# Reading mutations in a minibinder against a DUF3489 protein

The target, a DUF3489 domain-containing protein from Alphaproteobacteria: MAKAAKTTNPETLAKEDAPTPKGPRVTKQQIMIDMLSRPEGATIEELAEATQWLGHTVRGAMSGALKKKLGLTITSEKEDPRGRVYRLT

The starting binder, a 91-residue minibinder: SALKLLERLMEYDFYRGMKFLDKLGVDNELMFYFIELSNRMYYRAYREIIESGLEDDPEFALKLVKKAMKEIRKRFKKAYKKRLKEKKKNQ

Structure prediction before any mutation:
Amino acid sequence: MAKAAKTTNPETLAKEDAPTPKGPRVTKQQIMIDMLSRPEGATIEELAEATQWLGHTVRGAMSGALKKKLGLTITSEKEDPRGRVYRLT
Amino acid sequence: SALKLLERLMEYDFYRGMKFLDKLGVDNELMFYFIELSNRMYYRAYREIIESGLEDDPEFALKLVKKAMKEIRKRFKKAYKKRLKEKKKNQ
Repeated sequence: MAKAAKTTNPETLAKEDAPTPKGPRVTKQQIMIDMLSRPEGATIEELAEATQWLGHTVRGAMSGALKKKLGLTITSEKEDPRGRVYRLT
Repeated sequence: SALKLLERLMEYDFYRGMKFLDKLGVDNELMFYFIELSNRMYYRAYREIIESGLEDDPEFALKLVKKAMKEIRKRFKKAYKKRLKEKKKNQ
């Protein structure tokens, strides 16, 4: 399994008491953009963990939304032992 | 294994859906709606297959994947029609 998204959130007990403020929530798209913007970049696995998405979903979001719809330029480089690292340029 | 082949089928269907939507010219909001919807439906199908203990039954597993594909299409069509209706109203 590429990613096990089912984890009990430690904050589950306070979920109903954590009101959604009237204002922007950090979207999964913005999470990806933020992580890809850092000098260290991100791997697919790191992005999948942060978004709680399947790995292929992360890849698709990069190619089909970030690159194609938002026009962002994403590069990648193999950086062992971490793996293939993606970055916004 | 049979489960690995189904994972690749889900991935293939997802990318074909994105390609189709890109050709339709959907905006970023609808594209991300599709992406999140697909993830949710495929993750649910994946969990059902594993929890059933029937991942080695390809007919059962394929049935669950096809159900997810239909639900994705159904919910996306509804959102897409709503967006077109809003654009027409705002002309």

The target's site comprises helical residues Q29, H56, T57, R59, G60, A61, G64, A65, K68, K69 and L70, with K6, Q52, W53 and L54 in loops. The binder meets it with its first two helices and the loop between them.

None of these binders has been made or tested, so all structures and outcomes are computed. Every mutation is in the binder, and each mutant is built from and compared with the baseline, the best design so far.

## 1. M18I+N39L

Q: M18, in helix 1, rests on target G60 and G64. N39, in helix 2, packs on target W53 and T57 and hydrogen-bonds to T57 and the L54 backbone. Does this mutant hold on more tightly?

A: Seemingly not; its predicted grip loosens greatly, and no reliable pose emerges. Leucine cannot make asparagine's side-chain hydrogen bonds, though branched isoleucine may also fit poorly.

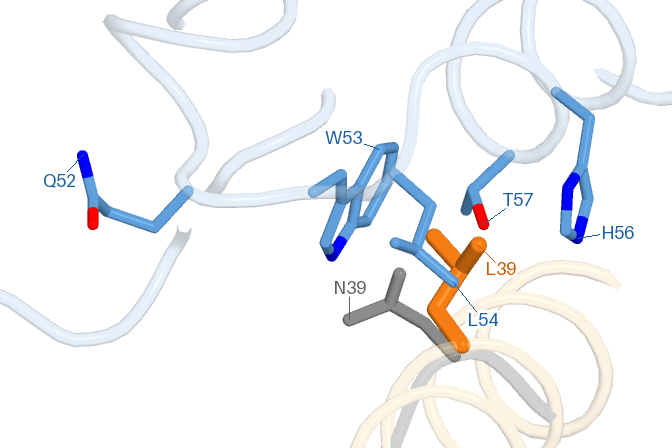
N39L laid onto the earlier pose near target W53, L54 and T57, with the old side chain gray, the new one orange and target residues blue. Each close-up shows one of several predicted models, with close polar atoms joined by dashes; the text counts only contacts that most of the models share.

## 2. I35F+N39Y

Q: I35, in helix 2, lies against target W53 and A61, a turn from N39. How should this mutant rank?

A: Far below the baseline in predicted binding, with its placement uncertain. Two aromatic rings may crowd the target's helix.

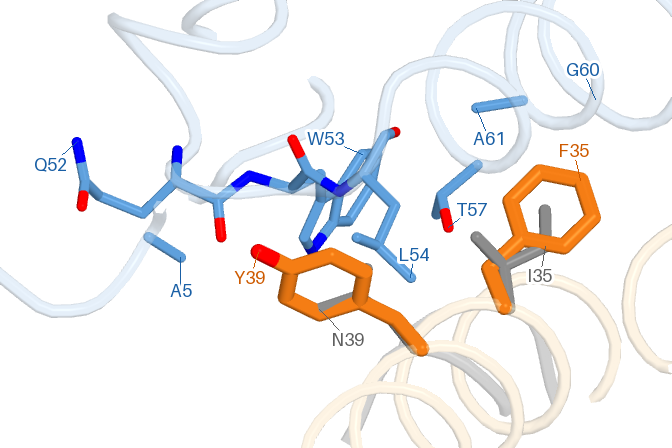
I35F+N39Y laid onto the earlier pose near target W53, T57 and A61.

## 3. M18W+E36D

Q: M18 covers the target's glycines, and helix 2's E36 leans on target W53. True or false: this mutant binds more weakly.

A: True, it is predicted to be much weaker and finds no dependable pose. Tryptophan may be too bulky, or aspartate too short.

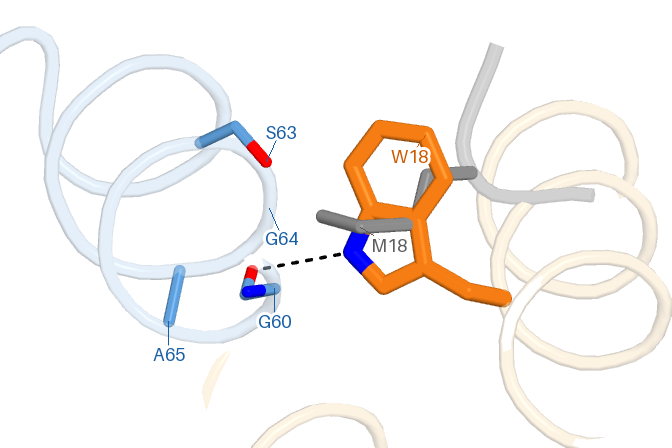
M18W near target G60 and G64.

## 4. M10F+F32L

Q: M10, in helix 1, has no steady target contact; F32, in helix 2, packs on target Q29, W53 and A65. Tighter or looser binding?

A: Tighter, by prediction, so this becomes the baseline. The pose shifts: F10 grazes target H56, and L32 keeps only Q29. Binder Y15 gains target H56, while E36 trades target W53 for a salt bridge with K28. The new pose may suit the binder, but neither mutation can be credited alone.

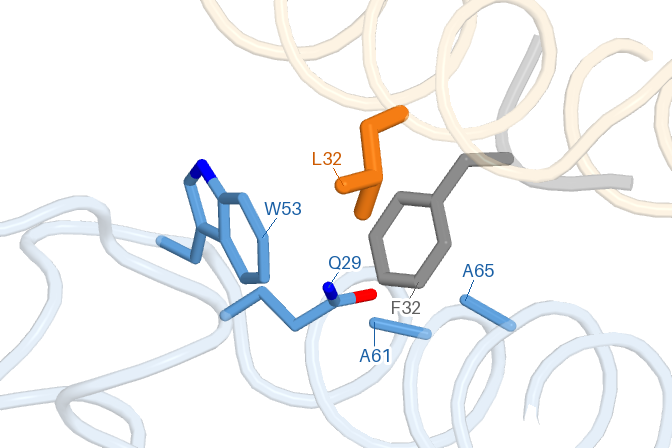
F32L near target Q29, W53 and A65.

## 5. R44K+Y46R

Q: Neither helix 2 residue steadily touches the target. How would you describe this mutant's impact on binding?

A: Positive, the prediction says, and both mutations carry forward. The new residues make no steady contact either, so contacts leave the gain unexplained.

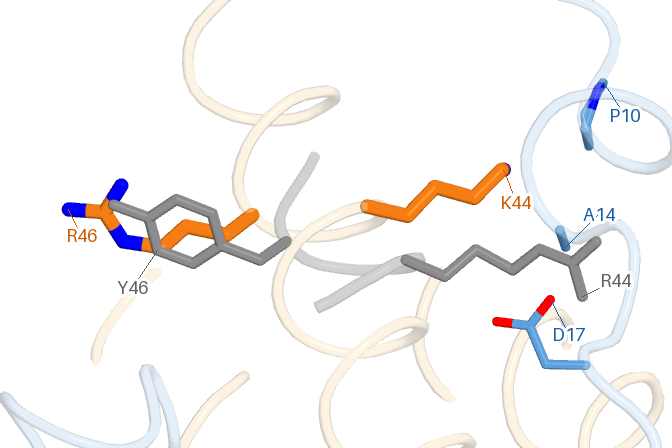
R44K+Y46R with target P10, A14 and D17.

## 6. M18K

Q: M18 still lies across target G60 and G64. Does lysine hold on more tightly?

A: Seemingly not; predicted binding falls sharply. K18 keeps target G60 and hydrogen-bonds to S63, but leaves G64 and sits near positively charged K68. Binder D22 loses its salt bridge to target K69, and N28 loses L70. Repulsion and the loss of nonpolar cover probably outweigh the new bond.

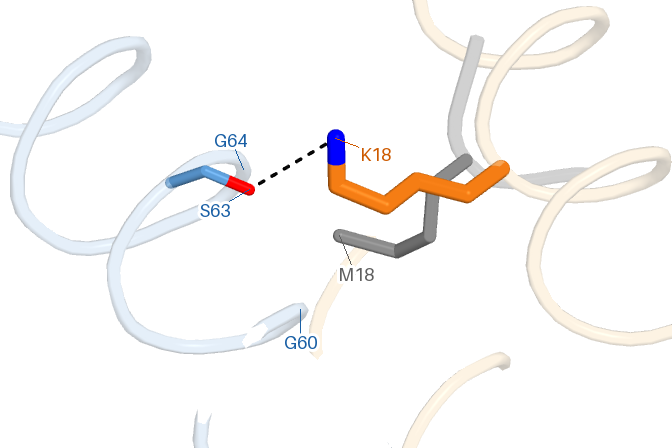
M18K near target G60, S63 and G64.

## 7. Y33I+I35Y

Q: Y33, in helix 2, has no steady target contact, while I35 touches target W53 and A61. Where should this mutant rank?

A: Far below the baseline, as computed. I33 stays out of contact, while Y35 adds target T57 and G60, hydrogen-bonding to the latter's backbone. Yet binder M18 loses target G64, and N28 loses L70. The ring may push its neighbours off the surface.

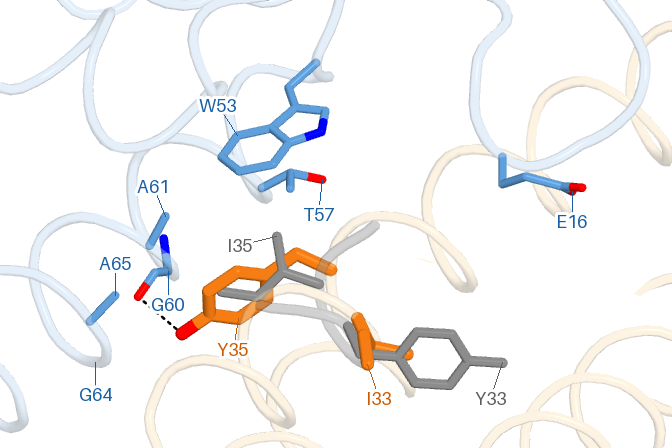
Y33I+I35Y with target W53, T57, G60 and A61.

## 8. L32M

Q: L32 touches only target Q29. True or false: methionine here weakens binding.

A: False; the mutant is predicted to be much stronger and becomes the baseline. M32 reaches target Q29, W53 and A65, although binder I35 loses W53 and E36 loses K28. Methionine's flexible, unbranched chain plausibly spans this patch better than leucine, without phenylalanine's rigid bulk.

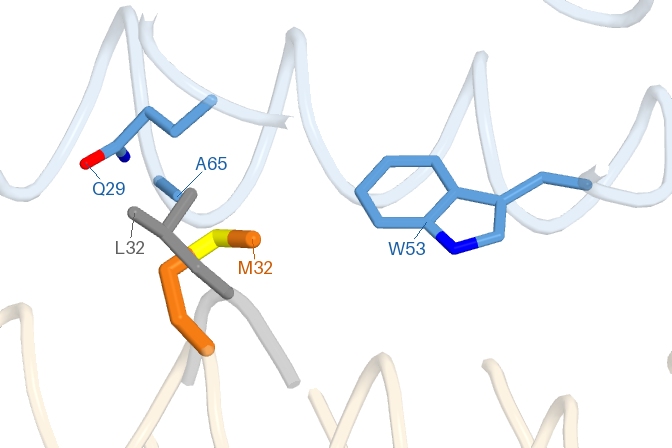
L32M near target Q29, W53 and A65.

## 9. K44R

Q: K44 has no steady target partner. Tighter or looser with arginine restored?

A: Neither, really, in the prediction, so K44 stays. R44 keeps the charge and also lacks a partner. This hints that Y46R mattered more in mutant 5, though the baseline has since changed.

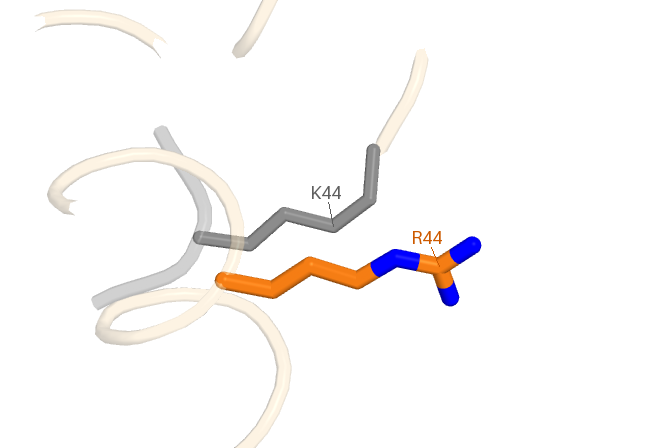
K44R, with no target residue close enough to draw.

## 10. E11K+K44R

Q: Binder E11, in helix 1, packs on target H56; K44 is out of contact. What is the impact on binding?

A: Negligible, most likely, as modelled, and the baseline stands. K11 still packs on target H56, and binder I35 regains W53. Since the charge flips with little effect, the side chain's carbon stem probably supplies the contact.

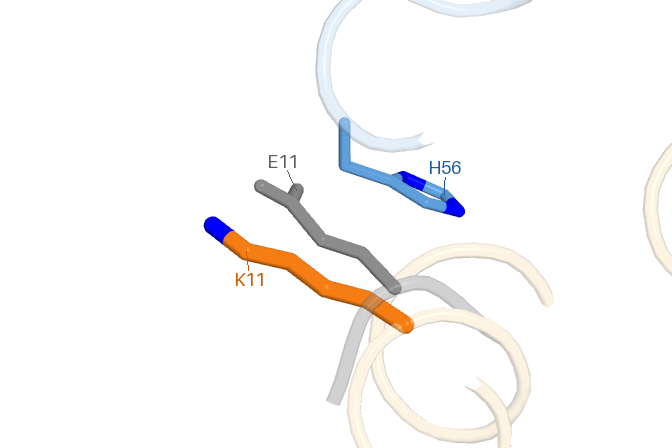
E11K beside target H56.

## 11. N28D+I35R

Q: N28, in helix 2, hydrogen-bonds to target Q29 and packs on K69 and L70. I35 now touches only target A61. Does this mutant grip more tightly?

A: Seemingly not; it is predicted to bind far worse, without a trustworthy pose. Arginine may bury a charge against small target residues, and aspartate gives up asparagine's hydrogen-bond donor.

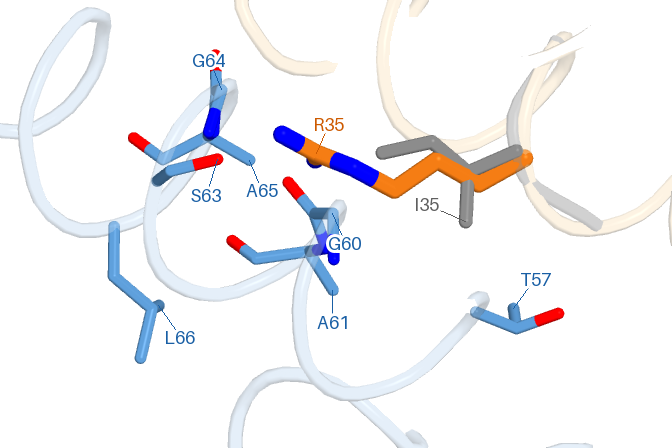
I35R laid onto the earlier pose near target G60, A61 and A65.

## 12. M32N+E36L

Q: M32 spans target Q29, W53 and A65, and E36 again rests on W53. How should this mutant rank?

A: Far below the baseline in predicted binding, with no convincing pose. Short, polar asparagine probably cannot replace methionine's packing, though E36L may contribute.

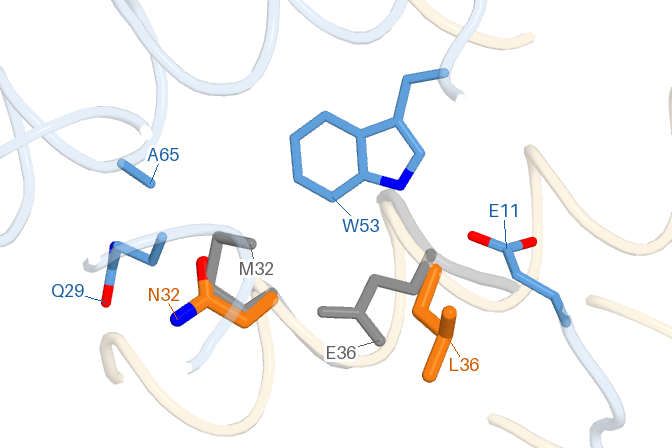
M32N+E36L laid onto the earlier pose near target Q29, W53 and A65.

## 13. E7R+V26R

Q: E7, in helix 1, brushes target L54 and H56. Loop residue V26 makes a backbone hydrogen bond to target K69. True or false: this mutant binds more weakly.

A: True, and the predicted loss is large. R7 only skims target L54, and R26 packs on K69. Binder L21, D22 and G25 gain backbone hydrogen bonds to that lysine, but D22 loses its salt bridge to it. M18 also loses target G64, and M32 loses A65. Extra positive charge beside the target's lysines may unsettle the interface.

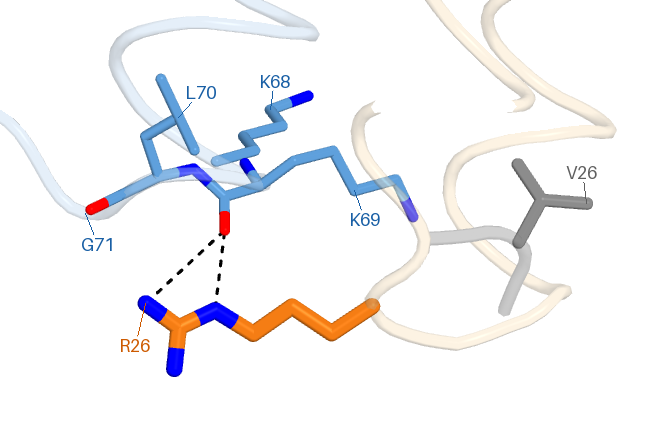
V26R near target K68 and K69, with the old binder laid onto the new pose.

## 14. D22I+N39T

Q: D22, in helix 1, forms salt bridges with target K68 and K69; N39 hydrogen-bonds to target L54 and T57. Tighter or looser?

A: Much looser, by prediction. I22 merely packs on target K68, and T39 on W53. The pose shifts, and despite binder E36 regaining target K28, M18, N28 and M32 each lose a contact. Removing polar anchors at both ends of the site is the likely cause.

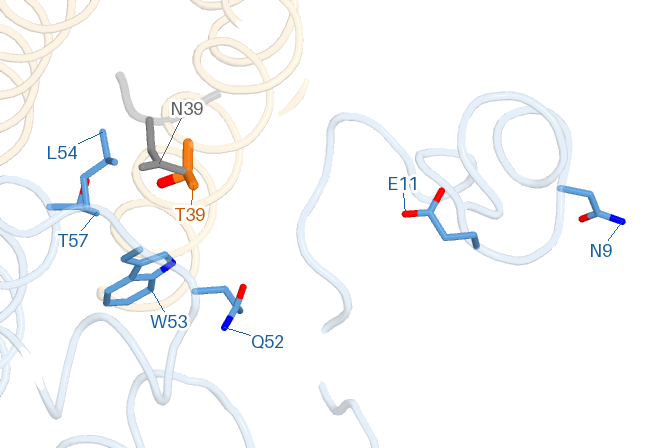
N39T near target W53, L54 and T57.

## 15. K74R

Q: K74, in helix 3, has no steady target contact. How would you describe this mutation's impact?

A: Negligible in the prediction, leaving the baseline unchanged. R74 also makes no steady contact and preserves the charge.

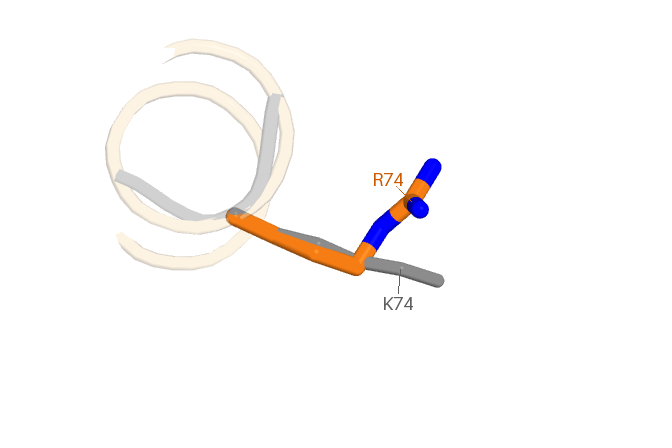
K74R, with the old binder laid onto the new pose and no target residue close enough to draw.

## 16. E7F+N39E

Q: E7 lightly touches target L54 and H56, while N39 hydrogen-bonds to target T57 and the L54 backbone. Does this mutant hold on more tightly?

A: Seemingly not; its predicted grip stays similar, and the baseline remains. F7 packs on target L54 and H56, while binder Y15 loses a hydrogen bond to the H56 backbone. E39 keeps both of asparagine's hydrogen bonds, which may explain why it is tolerated, although F7 could mask a cost.

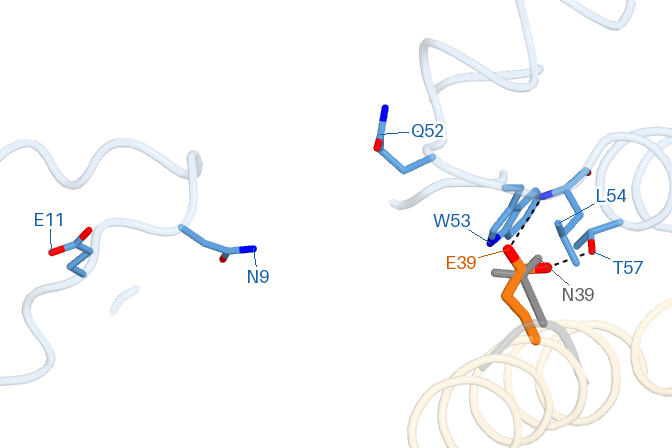
N39E near target W53, L54 and T57.

## What this target wants

The best design is mutant 8, which carries M10F+F32M+R44K+Y46R relative to the start and is predicted to bind far better, with a confidently modelled interface.

Its sequence: SALKLLERLFEYDFYRGMKFLDKLGVDNELMMYFIELSNRMYYKARREIIESGLEDDPEFALKLVKKAMKEIRKRFKKAYKKRLKEKKKNQ

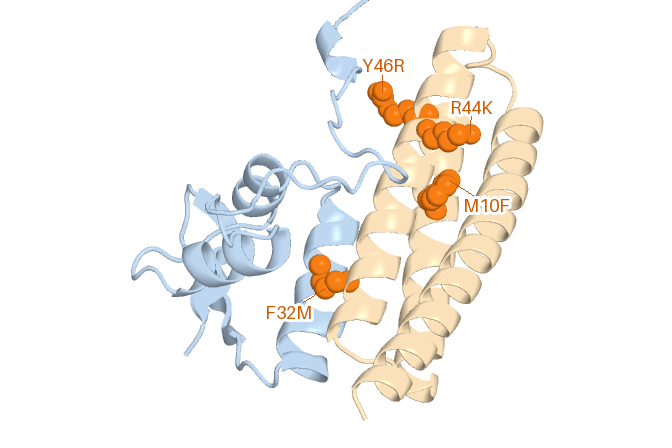
The final complex, target pale blue and binder pale orange, with side chains that differ from the start as orange spheres.

The predictions favor a flexible, nonpolar centre: binder M18 over target G60 and G64, M32 across Q29, W53 and A65, and compact I35 against A61. Single mutations support both methionines; the evidence for I35 comes from pairs. Around them, binder F14 and Y15 meet target H56, and Y42 and Y43 cover L54.

They also favor polar anchors at either end: acidic binder D22 facing target K68 and K69, N28 bonding to Q29, and a side chain at 39 that hydrogen-bonds to both T57 and the L54 backbone. Binder positions 11, 44 and 74 accept the swaps tried.

The modelling argues against positive charge near the target's lysines and, less firmly, against bulky residues at binder positions 18 and 35 or a short polar one at 32. Added contacts are no guarantee of better predicted binding when they come at the expense of these central residues and anchors.